Tuning an antibody Fv against the BRCT domain of Clostridium botulinum DNA ligase

The surface this antibody covers is a helix and its neighbouring loops on the BRCT domain of Clostridium botulinum DNA ligase. It offers a tyrosine, aliphatic side chains, charged residues and exposed backbone. Every structure and change in binding described here is computed, not measured.

The target sequence is: IDENPFMDKTIVVTGSLNNYSRGEIKDKLQSLGAKVSSSVSKNTDYVLVGEKPGSKYEKAIELGVKVINEEEFSNKIK

The starting Fv is: VH: QVQLVQSGAEVKKPGASVKVSCKASGYTFTKYLIHWVRQAPGQGLEWMGTIDLSVNYTSYHQNFKDRVTMTRDTSISTAYMELSRLRSDDTAVYYCARNLTPDPYTTGMAIWGQGTTVTVSS VL: DIVMSQSPSSLSASVGDRVTITCKSSQSLFYEGSGKNRLAWYQQKPGKSPKLLIYWADNLESGVPDRFSGSGSGTDFTLTISSLQPEDFATYYCQQNKFGTTFGQGTKLEIK

Predicted complex (target, then binder):
Amino acid sequence: IDENPFMDKTIVVTGSLNNYSRGEIKDKLQSLGAKVSSSVSKNTDYVLVGEKPGSKYEKAIELGVKVINEEEFSNKIK
Amino acid sequence: QVQLVQSGAEVKKPGASVKVSCKASGYTFTKYLIHWVRQAPGQGLEWMGTIDLSVNYTSYHQNFKDRVTMTRDTSISTAYMELSRLRSDDTAVYYCARNLTPDPYTTGMAIWGQGTTVTVSS
Amino acid sequence: DIVMSQSPSSLSASVGDRVTITCKSSQSLFYEGSGKNRLAWYQQKPGKSPKLLIYWADNLESGVPDRFSGSGSGTDFTLTISSLQPEDFATYYCQQNKFGTTFGQGTKLEIK
């Protein structure tokens, strides 16, 4: 398995992504070696933010968890 | 050369709405947060809300949530704030301001518009 | 809602004086991941837009004179002007962005 920015990382997804359904992004992140979680905590490495994100965006800002959008995600896995 | 230029002063009657524009230049408009902050005469700064243009998400202060809408037109690099059901205590200078960096965690509004005076009187 | 309290509400000082203004938050603004505090300081002169002075509690913004400095951590923060100049007459605000966004009520600095 090639090393990538998401290997062994805990990721929360919020909002609607353009290029992935909910299941597809979960599968994609898991294929990269990431752990997908349903809630944001201090142990979360990234919050992947799609359109119209909810309270998880605000929680990420409060806890200082890095947020990335779908374009940034796509660029990091190239 | 980075600047925010706001629309001109407005005089409104109670019950009306006002829409203030904020035109950005000199940077990549869609990468930064735009804040809206107002200041009533002789008073301090009051945060109204923030739009994260990268994901089109808006956080509104609870006091304004029912009356304010923050939008954008990326084709002309312009943010908007519309405040409805105006009251006399909405008389204030309204500012737009850009975050220092694209990251929402960075504390600091580095670039400010010149302000738009809105006067609400009968 | 987080409370941001500035002290004093106003003060008068002479050119050359060392001036300190404090800002207290009701909750910690410390961001453990980076070791930064999520607080900024602004200067506002009458009829003008606010100007950013300090970000992340102690980082001087570009173009701001080095007589300005910020310090503090957690809930207690200080803006210091080491040698007051006539152009420093203004109102100063602190601002946090960890729990939404909140400004302090302001401190008016008058030059004697």

Numbering runs sequentially along each chain, not by an antibody scheme. Binder residues are marked heavy or light, and unmarked residues belong to the target. Each mutant is built on the current lead, the best design so far, and its swaps are kept only if it takes over.

The first mutant is heavy D103→N/light Y31→F/light R38→K. Heavy D103 grazes K66, while light Y31 and light R38 hydrogen-bond to the backbone of G64 and I61, respectively. Put simply, these swaps are predicted to make the Fv stick far less tightly. The mutant cannot be placed reliably on the target. Disrupted backbone bonds may be the cause, but no swap can be singled out.

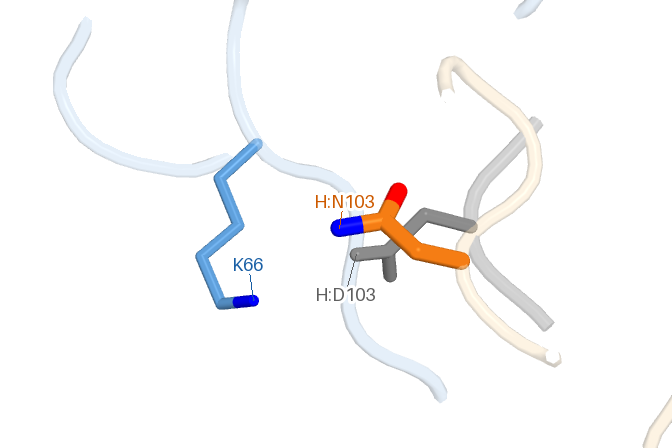
Heavy D103→N is overlaid on the starting pose near target K66, with the old side chain gray, the new one orange and the target blue. Dashes in these pictures mark polar contacts in a single prediction; the text goes by what most predictions agree on, which may be fewer bonds.

Heavy D52→M replaces an aspartate that lies against target Y57 and hydrogen-bonds to it. When introduced, this swap severely impairs predicted binding. No dependable model of the complex emerges. Methionine is longer and cannot reproduce the carboxylate's hydrogen bond, so the site probably needs a compact polar partner for the tyrosine.

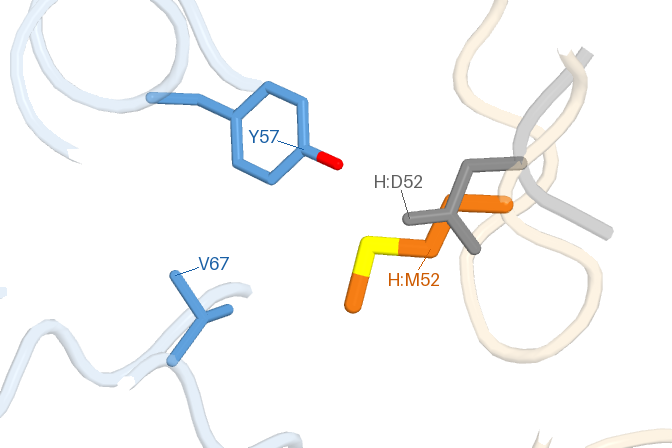
Heavy D52→M is shown with target Y57 and V67.

Light F99→K changes a phenylalanine resting against E62. Should this swap be made, recognition of the target is expected to improve, and the mutant becomes the current lead. The lysine only brushes E62, while light E32 gains a salt bridge to K42. A positive charge plausibly suits the acidic neighbour better than an aromatic ring, even without close contact.

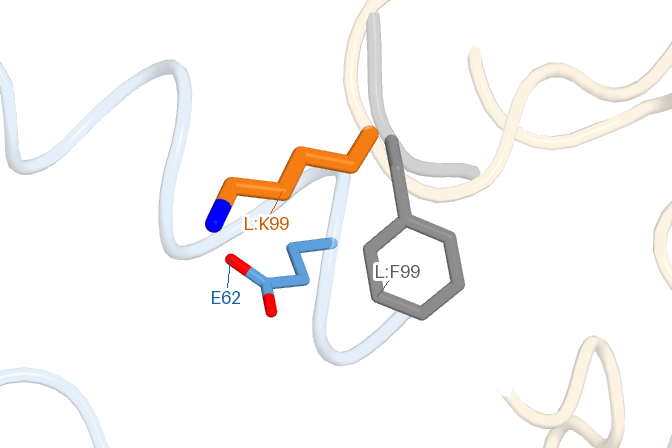
Light F99→K is shown with target E62.

In heavy V55→I/light S34→N, the old valine sits against V49 and target Y57, and the serine has no lasting contact. This mutant is modelled as neither stronger nor weaker than the current lead. Isoleucine meets the same partners and asparagine finds none, so the added atoms seem to contribute little.

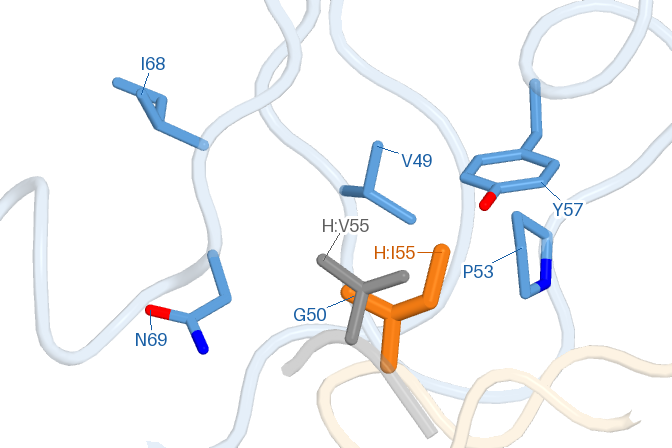
Heavy V55→I is shown among target V49, G50, P53, Y57, I68 and N69.

Next comes heavy Y105→S/light Y31→N/light G33→K. Heavy Y105 touches G64 and hydrogen-bonds to K66, light Y31 bonds to the G64 backbone, and light G33 has no regular partner. The swaps yield an Fv predicted to grip far more firmly, and all are carried forward. Light K33 forms a salt bridge with D45, bonds to the T44 backbone and leans on G64. Light N31 bonds to the E62 backbone, heavy S105 skims I61, and heavy V55 gains a backbone bond with K52. Reaching an unused acidic residue is an attractive explanation, although the credit belongs to the swaps together.

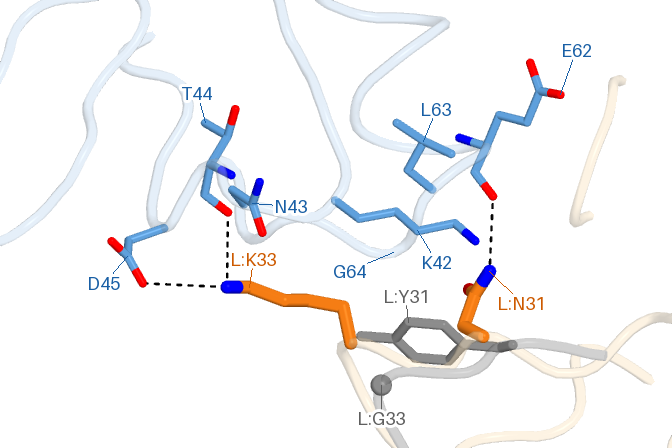
Light Y31→N/light G33→K is shown with target K42, N43, T44, D45, E62, L63 and G64.

Heavy N56→L/heavy S59→I alters an asparagine that grazes E51 and K52 and a serine that hydrogen-bonds to E58. Put simply, the Fv is expected to stick about as before. Leucine makes no persistent contact, isoleucine rests against E58, and light K99 gains a salt bridge to E62. The gains and losses may cancel.

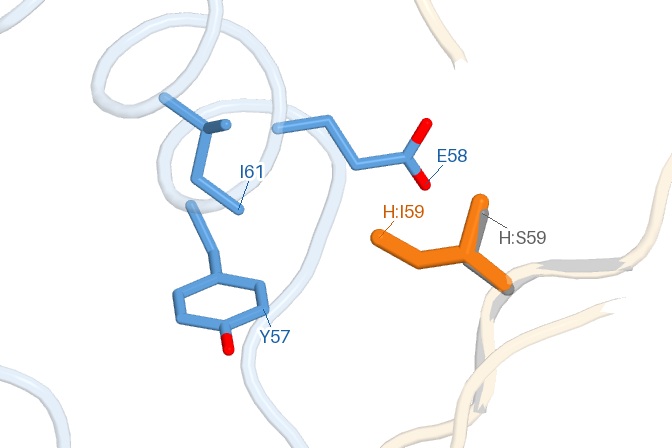
Heavy S59→I is shown with target Y57, E58 and I61.

In heavy N56→S/heavy Y57→A/light S34→D, the old tyrosine lies across target P53, Y57 and E58 and hydrogen-bonds to E58. The asparagine just reaches E51 and K52, and the serine G64. When introduced together, these swaps impair computed binding. Heavy S56 bonds to E51, but heavy A57 loses E58 and light D34 has no partner. Removing the large ring and its hydroxyl is a likely cost, though it is not tested alone.

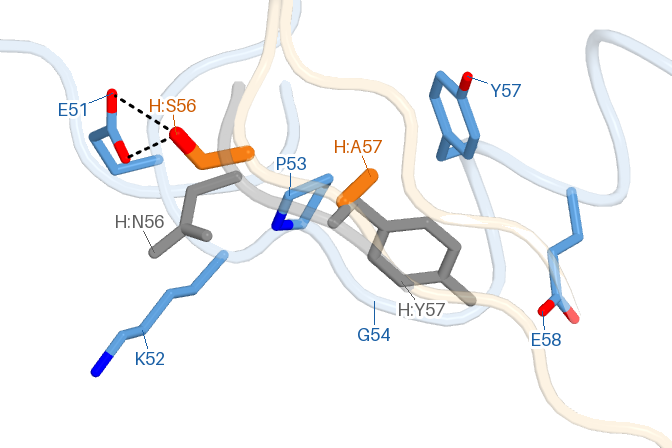
Heavy Y57→A/heavy N56→S is shown with target E51, K52, P53, G54, Y57 and E58.

Heavy K31→N/light N31→F/light E32→S changes a lysine with no settled contact, an asparagine bonded to the E62 backbone and a glutamate paired with K42. Should these swaps be made, recognition is predicted to deteriorate. Light F31 lies along E62, L63 and G64, but the hydrogen bond and salt bridge disappear, and light R38 no longer presses against I61. The ring's contacts apparently fail to make up the difference.

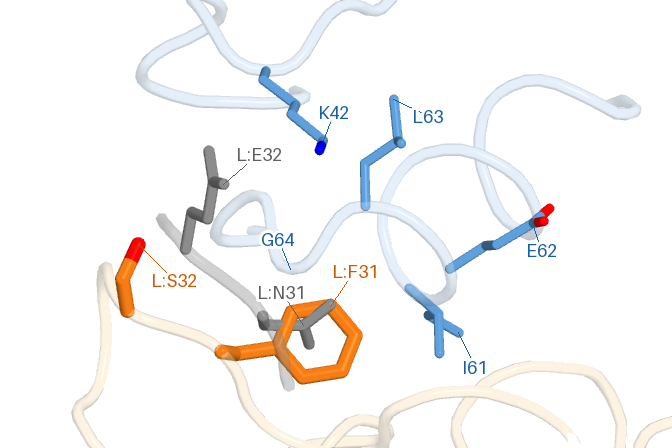
Light N31→F/light E32→S is shown with target K42, I61, E62, L63 and G64.

Light R38→L removes an arginine that lies against I61 and hydrogen-bonds to its backbone. Built from the current lead, this mutant is modelled as much the weaker binder. Leucine does not engage the target, suggesting that in this lead nothing compensates for losing the arginine's hold.

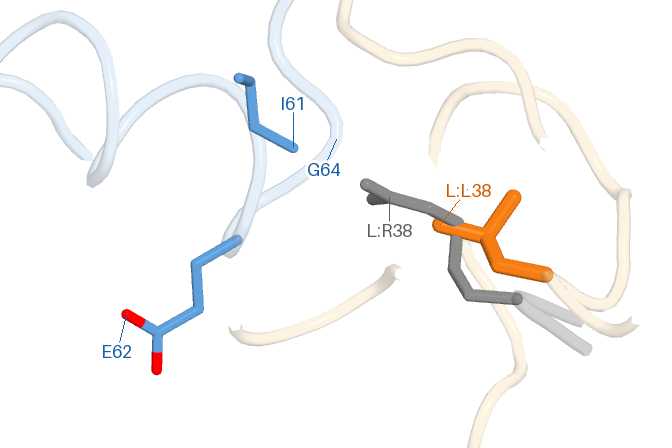
Light R38→L is shown with target I61, E62 and G64.

In heavy V55→I/light T101→I, the valine touches V49, G50 and P53 and shares a backbone bond with K52, while the threonine has no stable contact. The pair yields an Fv expected to grip about as firmly. Heavy I55 meets target V49, P53 and Y57 without the backbone bond, and light I101 stays uninvolved. Either branched side chain seems adequate at heavy 55.

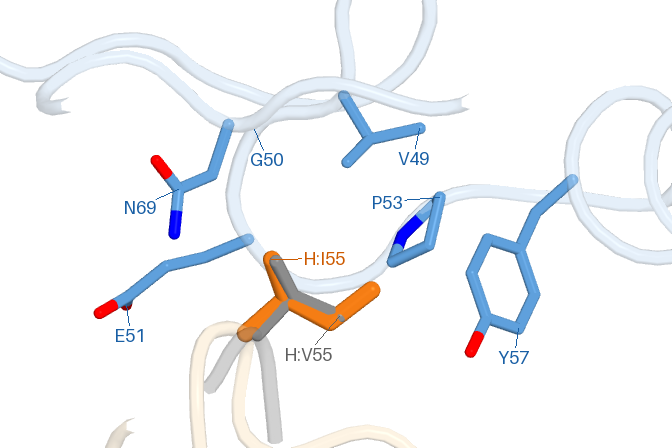
Heavy V55→I is shown among target V49, G50, E51, P53, Y57 and N69.

Heavy S54→A/light N31→E replaces a serine that skims E51 and N69 and the asparagine bonded to the E62 backbone. Put simply, the modelled Fv sticks much as before. Heavy A54 makes a backbone hydrogen bond with N69 and light E31 bonds to the G64 backbone, while heavy V55 loses its bond to K52. This looks like an even trade.

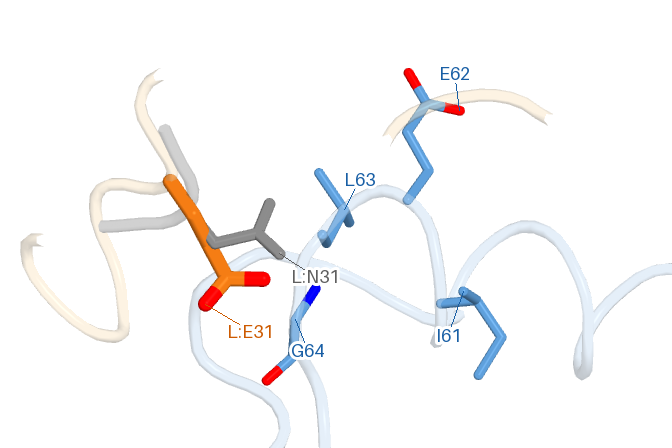
Light N31→E is shown with target I61, E62, L63 and G64.

Light E32→M changes only the glutamate paired with K42. When introduced, it has essentially no effect on predicted binding. Methionine finds no partner, so the salt bridge appears dispensable. Exposed charge pairs often contribute little, because water already satisfies both charges.

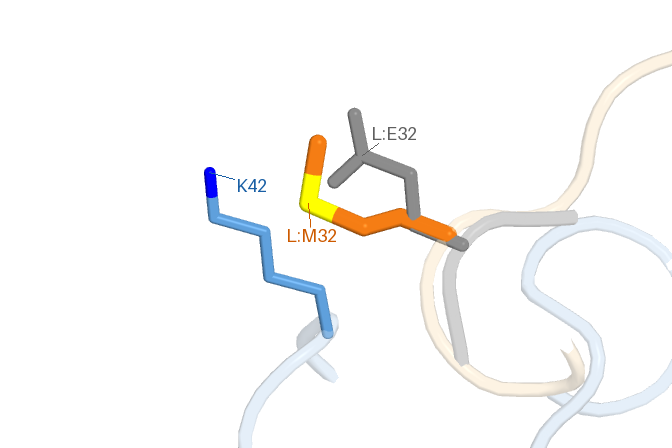
Light E32→M is shown with target K42.

Light N31→M/light R38→S replaces side chains bonded to the backbone of E62 and I61, respectively. Should both swaps be made, recognition is expected to improve, and this mutant becomes the current lead. Light M31 settles against L63 and G64, while light S38 has no lasting contact. Light E32 gains a backbone bond with L63, light K33 reaches K42 and heavy D103 meets K66, though the heavy chain loosens its contact with E58. Unlike the leucine mutant, this one tolerates losing the arginine, perhaps because methionine and the small serine let the light-chain loop reseat.

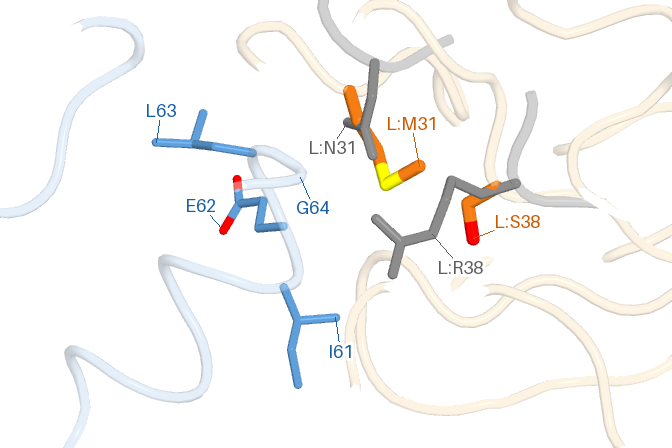
Light N31→M/light R38→S is shown with target I61, E62, L63 and G64.

Light K99→R exchanges a lysine that now rests against E62 in a salt bridge. Toward the target, the mutant is computed to be neither stronger nor weaker. Arginine keeps the same interactions, suggesting that charge matters more here than shape.

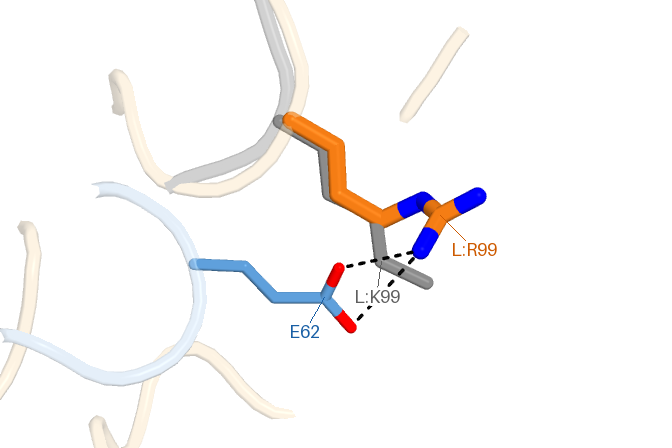
Light K99→R is shown with target E62.

Light M31→H replaces the methionine lying against L63 and G64. It yields an Fv predicted to grip less firmly. Histidine touches both residues and hydrogen-bonds to their backbone, but light E32 and light K33 lose their own backbone bonds with L63. The new bonds may come at the expense of the whole loop's fit.

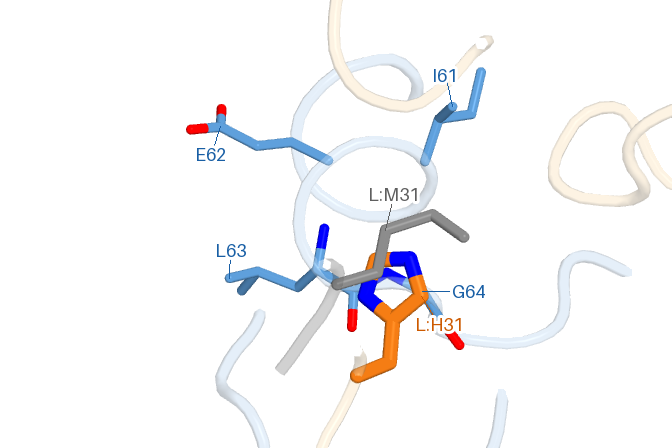
Light M31→H is shown with target I61, E62, L63 and G64.

Light K33→R changes a lysine that pairs with D45, touches K42, L63, G64 and V65, and shares a backbone bond with L63. Put simply, the Fv is predicted to stick about as tightly. Arginine retains these contacts and adds bonds to the K42 and T44 backbone, while heavy D103 leaves K66. Either long, positive side chain appears to serve.

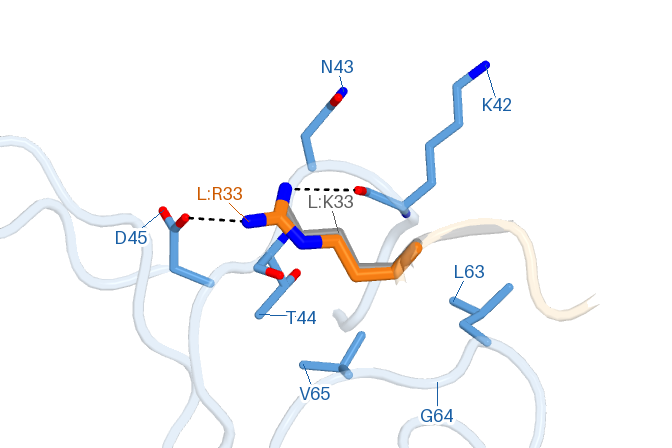
Light K33→R is shown with target K42, N43, T44, D45, L63, G64 and V65.

Light M31→N puts asparagine back in place of the methionine touching L63 and G64. When introduced into the current lead, it impairs modelled binding. Asparagine keeps those neighbours and bonds to the E62 backbone, but light K33 no longer leans on L63 and light S34 loses its backbone bond there. With serine at light 38, methionine probably seats the loop better.

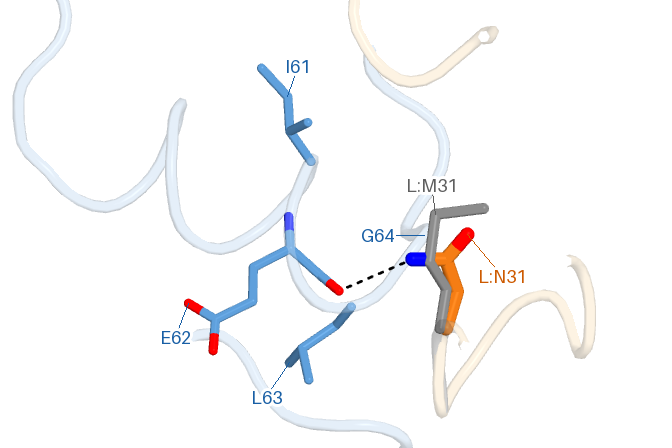
Light M31→N is shown with target I61, E62, L63 and G64.

In heavy Y57→F/heavy D103→L/light E32→K, the tyrosine hydrogen-bonds to E58, the aspartate touches K66 and the glutamate shares a backbone bond with L63. Should these swaps be made, recognition is predicted to deteriorate. Heavy F57 still covers target P53 and Y57 but cannot bond to E58. Heavy L103 merely grazes N69 and E72, while light K32 keeps the backbone bond. The missing hydroxyl or the loss of acids near target lysines could be responsible.

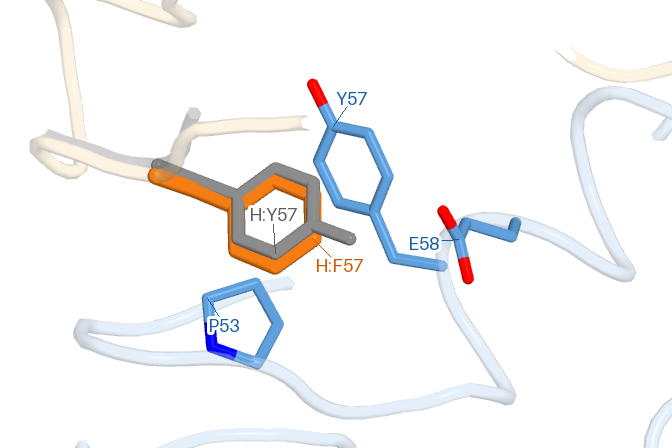
Heavy Y57→F is shown with target P53, Y57 and E58.

The best design overall carries heavy Y105→S/light Y31→M/light G33→K/light R38→S/light F99→K. It is predicted to bind far better than the start, and its interface is modelled with confidence.

Its sequence is: VH: QVQLVQSGAEVKKPGASVKVSCKASGYTFTKYLIHWVRQAPGQGLEWMGTIDLSVNYTSYHQNFKDRVTMTRDTSISTAYMELSRLRSDDTAVYYCARNLTPDPSTTGMAIWGQGTTVTVSS VL: DIVMSQSPSSLSASVGDRVTITCKSSQSLFMEKSGKNSLAWYQQKPGKSPKLLIYWADNLESGVPDRFSGSGSGTDFTLTISSLQPEDFATYYCQQNKKGTTFGQGTKLEIK

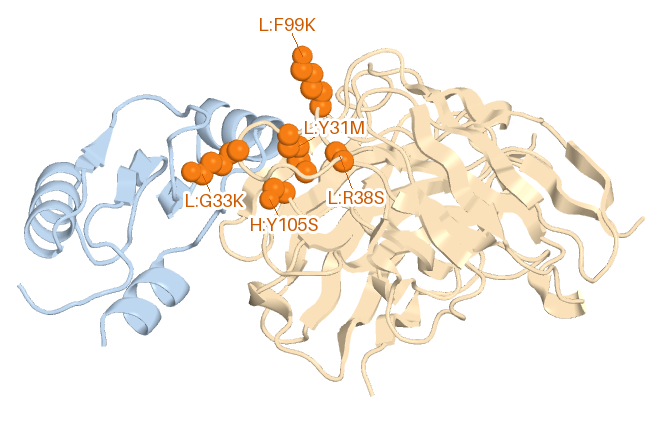
The final complex shows the target in pale blue and the binder in pale orange, with side chains that differ from the start as orange spheres.

On the heavy chain, the predictions favor an aspartate at 52 to bond with target Y57, valine or isoleucine at 55 against V49 and P53, and probably a tyrosine at 57 to reach E58. Heavy P104 covers target Y57, I61 and V67 but is never varied, and a small serine suffices at heavy 105.

On the light chain, they favor lysine or arginine at 33 and 99, facing D45 and E62. They also favor methionine at light 31 with serine at light 38, a combination in which the backbone of light 32 to 34 bonds to L63. They argue against methionine at heavy 52, histidine or asparagine at light 31 once light 38 is serine, and a lone swap of light R38 to leucine. Above all, they caution against adding a hydrogen bond that costs this loop its fit along the target's backbone.